Scientist: What surface of the target does the binder cover?

Colleague: The C-terminal helix and neighboring strands and loops of glucose-1-phosphate thymidylyltransferase from Flavobacteriaceae, where aromatic and aliphatic side chains lie among charged ones. All structures and binding changes here are computed, not measured.

Scientist: The target sequence is: MRTDVLIHKNKNLVEGLQHLNKLHNLSRLILFVVDDNESVIGSVTDGDIRRSIIAEQNLLKTLGEIANPDFKRLYQKDTYQSFEKYRKSDIKILPILNQEGKMVDLIDLEYTKAQLPLEAVIMAGGRGKRLSPLTDTVPKPMLRLGDKPIIEHNIDRLISFGIKKIYISVKYLGEQIVNYLGDGNQKGITIEYVWEDEPLGTAGALALINNLSTEHILLMNSDLFTNVNFESLYLKLVNERADMAVASTEYKVDIPYAVFETQEGRVTNFKEKPSFIYHSNAGIYILKRSLIAKIEKGKYCDITDVMERLVTEGGKLVYDPIIGYWIDIGKTVDYEHAQEFIKHLQD

The starting design, an 89-residue minibinder, is: GPNFELVSSNQPEIREEPSSSFYVLKNRSPEHRFFLFFDEDGRPVKVFVKAKGGPVRSLFARLEREGDDLYLYVIDRDNNVLLKLRKKR

Is it predicted to bind better with E17K+F22L? In the binder's loops, Glu17 has no lasting target contact, while Phe22 rests on the target's Glu340 and Phe341.

Colleague: No, about the same, so the starting design stays. Lys17 makes no steady contact, and Leu22 keeps Glu340 but loses Phe341. Binder Val24 now meets target His344, perhaps compensating for the missing ring.

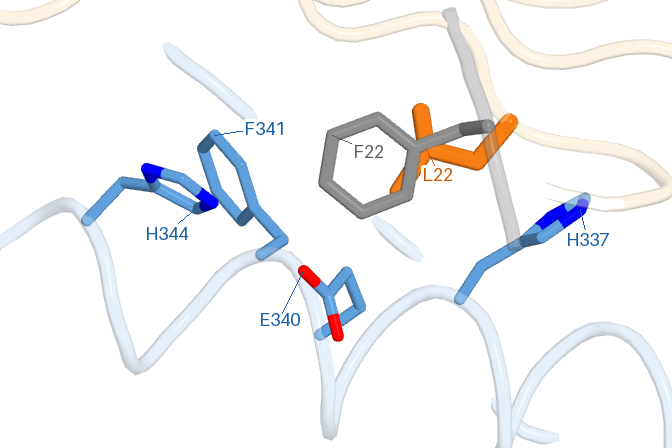
F22L near target His337, Glu340, Phe341 and His344, with the old side chain gray, the new one orange and target residues blue. In every panel, a dashed line is a polar contact in that particular model; the text counts only contacts that most of the models share.

Scientist: The binder's loop residue Asn79 hydrogen-bonds to target Lys252. In the model, does N79D tighten or loosen the complex?

Colleague: Neither, so it is not kept. Asp79 forms a salt bridge with the same lysine. Water competes for charged groups, which may leave the bridge worth little more than the hydrogen bond.

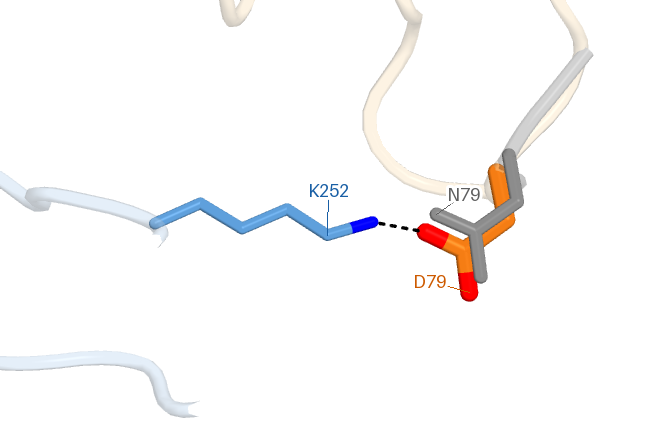
N79D beside target Lys252.

Scientist: What would you expect G53N to do to binding? This binder loop glycine hydrogen-bonds through its backbone to target Asp347.

Colleague: Probably nothing, and the swap is dropped. Asn53 only grazes Asp347, suggesting that the bond to the target's last residue contributes little.

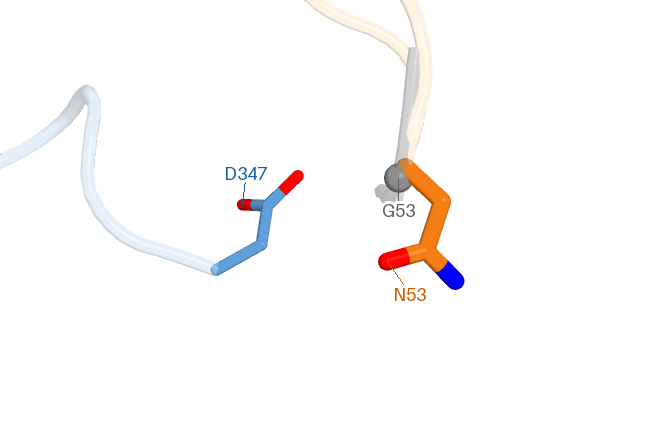
G53N beside target Asp347.

Scientist: With S20K+F35L, would predicted binding suffer? The binder's loop residue Ser20 hydrogen-bonds to target Glu340, and Phe35, on its third strand, lies against target Phe341 and His344.

Colleague: Yes, it would, so neither stays. Lys20 hardly reaches Glu340 despite its opposite charge. Leu35 keeps both partners, but binder Phe48 loses target Ile327. Leucine may fill this aromatic patch less well, though either swap could be responsible.

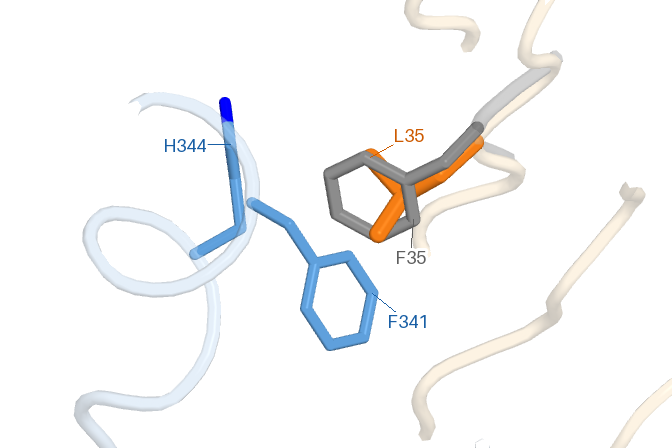
F35L beside target Phe341 and His344.

Scientist: Is the S20F variant, which removes that serine's hydroxyl from Glu340, a stronger binder in the model?

Colleague: No, it is predicted to bind about as well and is set aside. Phe20 finds no steady partner, and binder Glu40 loses its salt bridge to target Lys331. Both bonds seem dispensable here, which casts suspicion on F35L in the previous variant without proving it.

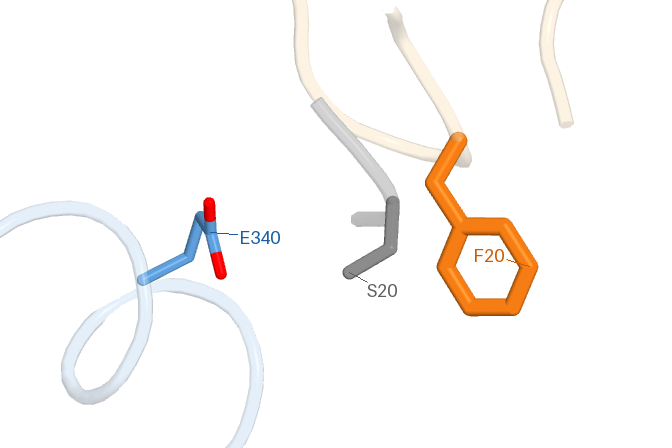
S20F near target Glu340.

Scientist: Does predicted binding improve with E17N+V56M? Binder Glu17 has no steady partner, and Val56, on the fifth strand, packs against target Tyr325 and Phe341.

Colleague: No, it worsens, and both are discarded. Asn17 stays out of contact and Met56 keeps both aromatic partners, but binder Lys50 loses target Leu345 and Asp347. The longer methionine may disturb nearby packing, although its effect is not isolated.

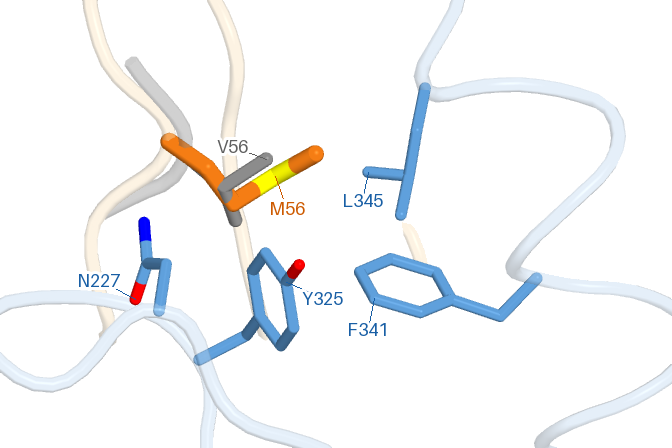
V56M among target Asn227, Tyr325, Phe341 and Leu345.

Scientist: His32, on the binder's third strand, makes no sustained target contact. Does H32L tighten or loosen the modelled complex?

Colleague: It tightens it, making this the best design so far. Leu32 has no steady target contact either. Binder Phe22 gains target His337, while binder Arg33 loses its hydrogen bond to His344. Leucine might settle the binder's sheet, but the contacts offer no clear explanation.

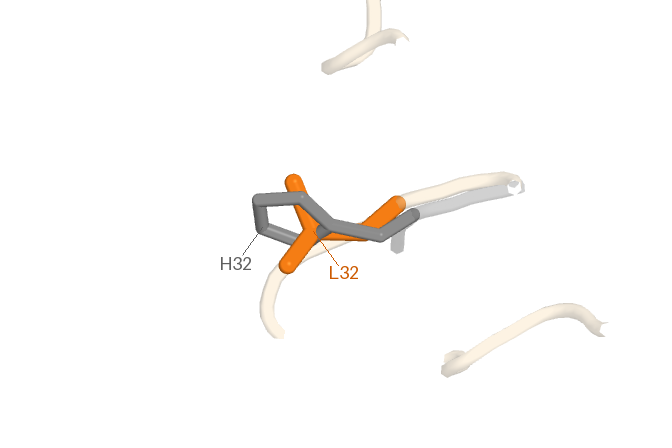
H32L, with no target residue close enough to draw.

Scientist: What would you expect from adding F22S+K50L? Binder Phe22 now covers target His337, Glu340, Phe341 and His344. Lys50, on the fourth strand, rests on target Leu345 and pairs with Asp347.

Colleague: Probably much weaker binding, so the H32L design stands. Ser22 merely brushes Glu340, and Leu50 scarcely meets His344. Binder Phe37 and Lys46 also lose target Ile327. Removing a broad hydrophobic contact and a salt bridge together plausibly loosens the hold on the helix, but their shares cannot be separated.

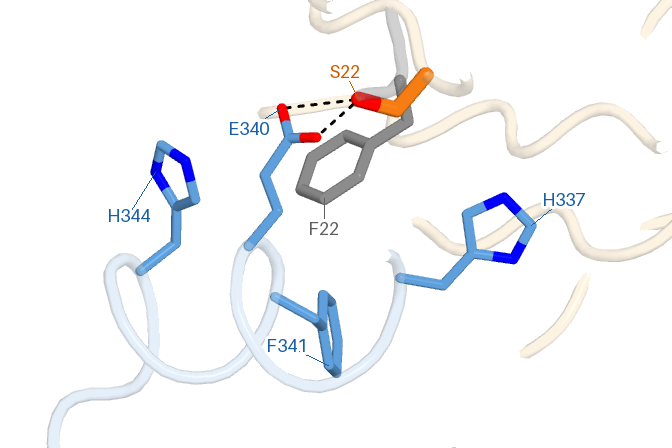
F22S near target His337, Glu340, Phe341 and His344.

Scientist: Would modelled binding suffer with S21T+F37W? The binder's loop residue Ser21 makes a backbone hydrogen bond to target His337. Phe37, on the third strand, contacts target Ile327, His337 and Phe341.

Colleague: No, it would hold steady, and the pair is left out. Thr21 keeps the bond and adds packing on His337 and Glu340, while Trp37 retains the same partners. A larger ring seems to fit, though lost contacts between binder Phe48 and Ile327 and between binder Glu40 and Lys331 may offset any gain.

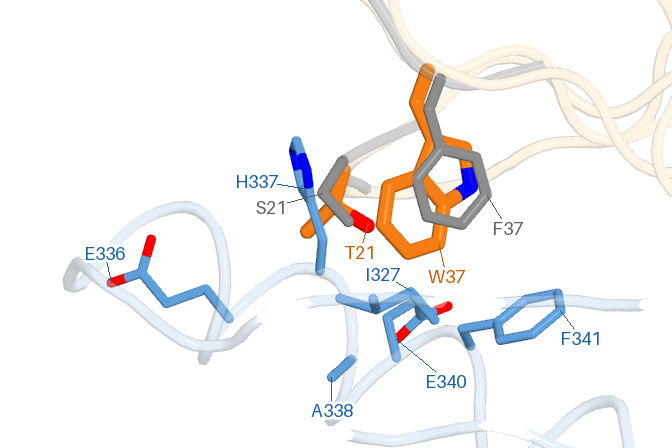
S21T+F37W near target Ile327, Glu336, His337, Glu340 and Phe341.

Scientist: Phe48, on the binder's fourth strand, sits against target Tyr325, Ile327 and Phe341. Is the F48L variant predicted to be a stronger binder?

Colleague: No, a weaker one, so phenylalanine stays. Leu48 loses Ile327, as does binder Phe37, and binder Ser21 and Phe22 lose His337. This lone swap suggests that the ring spans the hydrophobic patch and supports neighboring contacts in a way leucine cannot.

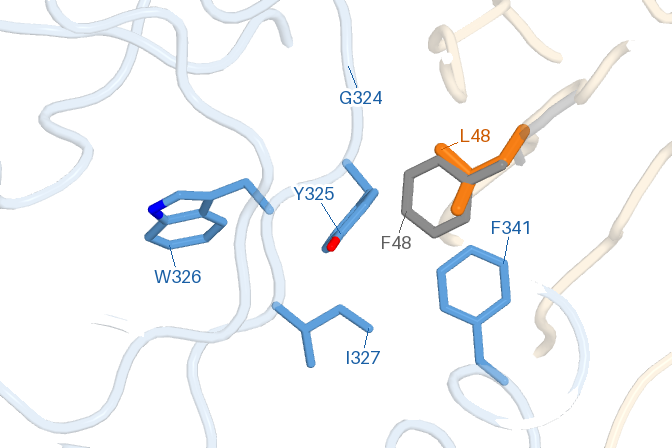
F48L beside target Tyr325, Trp326, Ile327 and Phe341.

Scientist: Does the model favor binding with N27F+L59A? Neither Asn27, on the binder's second strand, nor Leu59, in a loop, steadily touches the target.

Colleague: Yes, predicted binding is better, and both join H32L in the best design so far. Neither new residue steadily touches the target. Binder Pro18 gains target Glu340 and Ser21 gains a hydrogen bond to His337, while Ser20 and Phe22 lose contacts. The effect is presumably indirect, and neither swap can take sole credit.

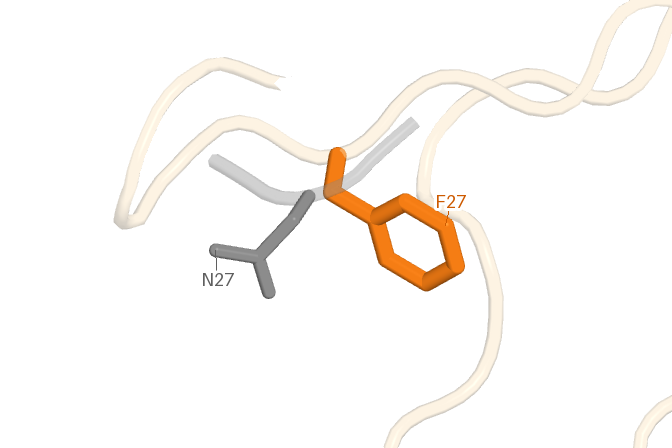
N27F, with no target residue near enough to show.

Scientist: Ser58, on the binder's fifth strand, hydrogen-bonds to the backbone of target Ile323 through both its backbone and its side chain. Does S58Q tighten or loosen the computed complex?

Colleague: Neither, so serine remains. Gln58 preserves the backbone pairing, and its side chain bonds to the backbone of target Glu250 instead. That looks like an even trade.

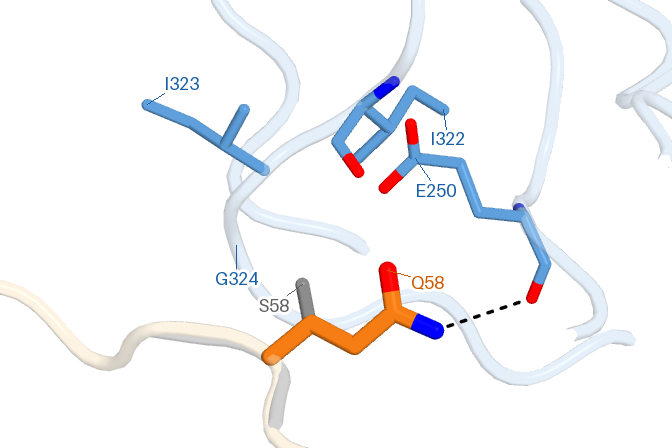
S58Q near target Glu250, Ile322, Ile323 and Gly324.

Scientist: What should E13G+R33L do to binding? The binder's loop residue Glu13 has no regular partner. Arg33, on the third strand, now hydrogen-bonds to the backbone of target His344 and Gln346.

Colleague: Probably strengthen it, and both enter the best design so far. Gly13 stays out of contact, while Leu33 packs on His344. Binder Ser19 and Ser20 gain hydrogen bonds to target Glu340, as Pro18 and Ser21 give up contacts. Leucine may suit the histidine's flat face, or glycine may let the loop shift; both remain possible.

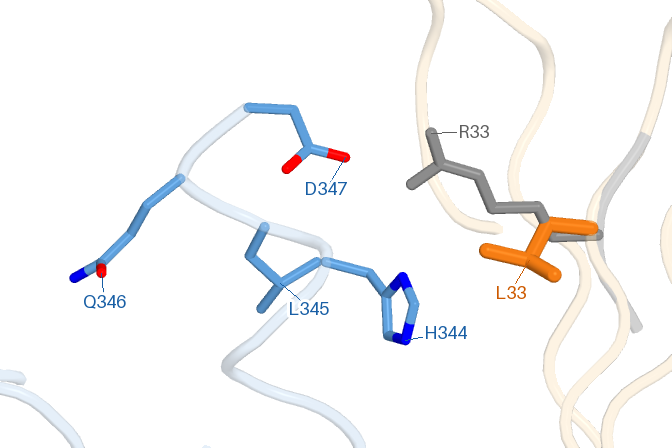
R33L beside target His344, Leu345, Gln346 and Asp347.

Scientist: Would predicted binding suffer with F38A+S58Y? Phe38, on the binder's third strand, bonds through its backbone to target His337, and Ser58 still pairs with Ile323.

Colleague: Yes, it would, so neither is carried forward. Ala38 keeps its bond, but Tyr58 loses the pairing and only skims target Ile322, Ile323 and Gly324. Since glutamine preserved that pairing at no predicted cost, the bulky ring may push the chains apart. Losing the Phe38 side chain could also hurt the binder's fold.

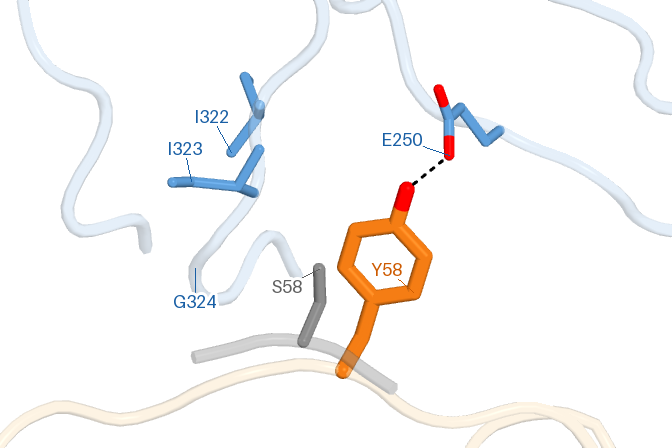
S58Y near target Glu250, Ile322, Ile323 and Gly324.

Scientist: The binder's loop residue Ser19 now hydrogen-bonds to target Glu340. Is the S19Y variant expected to bind more strongly?

Colleague: No, it is predicted to be far weaker, and serine stays. Tyr19 lies on target Glu336 instead, and neighboring Ser20 loses its hydrogen bonds to target Glu340 and Lys343. The large ring probably displaces the loop, undoing both serines' bonds together.

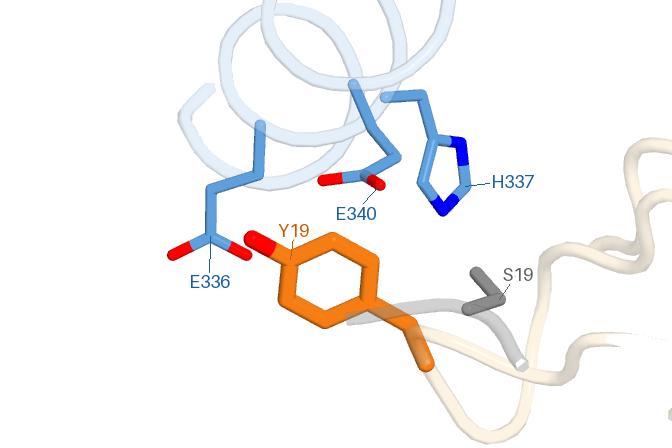
S19Y near target Glu336, His337 and Glu340, with the old binder laid onto the new pose.

Scientist: Which design comes out best overall?

Colleague: The one carrying E13G+N27F+H32L+R33L+L59A, predicted to bind far better than the start, with a confidently modelled interface. Its sequence is: GPNFELVSSNQPGIREEPSSSFYVLKFRSPELLFFLFFDEDGRPVKVFVKAKGGPVRSAFARLEREGDDLYLYVIDRDNNVLLKLRKKR

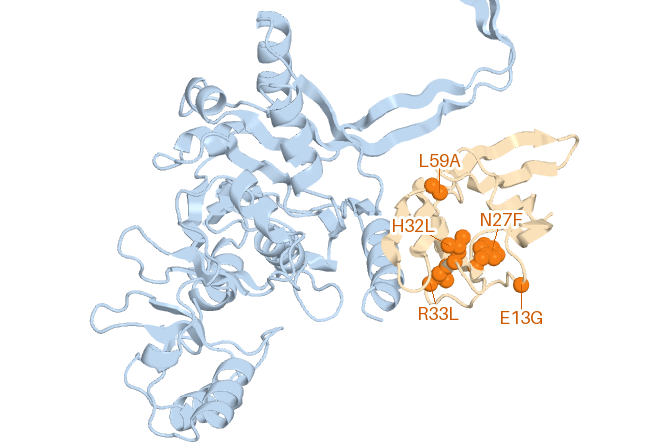
The final complex, with the target pale blue, the binder pale orange and side chains that differ from the start as orange spheres.

Scientist: So what does this target want from a binder?

Colleague: The predictions favor a hydrophobic sheet face over target Tyr325, Ile327, His337, Phe341 and His344, supplied by binder Leu33, Phe35, Phe37, Phe48 and Val56. The case for a ring is clearest at 48, and tryptophan appears tolerated at 37.

Around that core, they favor small polar residues at binder positions 19 and 20, bonding to target Glu340 and Lys343, and serine or glutamine at 58, preserving the backbone pairing with Ile323. Binder Lys26, Glu40, Lys46 and Arg77 form salt bridges with target Glu340, Lys331, Asp328 and Glu250, respectively, although adding one at 79 brings no predicted gain. Positions off the interface deserve attention too, as Leu32 shows.

The predictions argue most directly against leucine at 48 and tyrosine at 19. On evidence from paired swaps only, they also discourage leucine at 35, methionine at 56, tyrosine at 58, and removing Phe22 and Lys50 together, though those two have no steady target contact in the final model.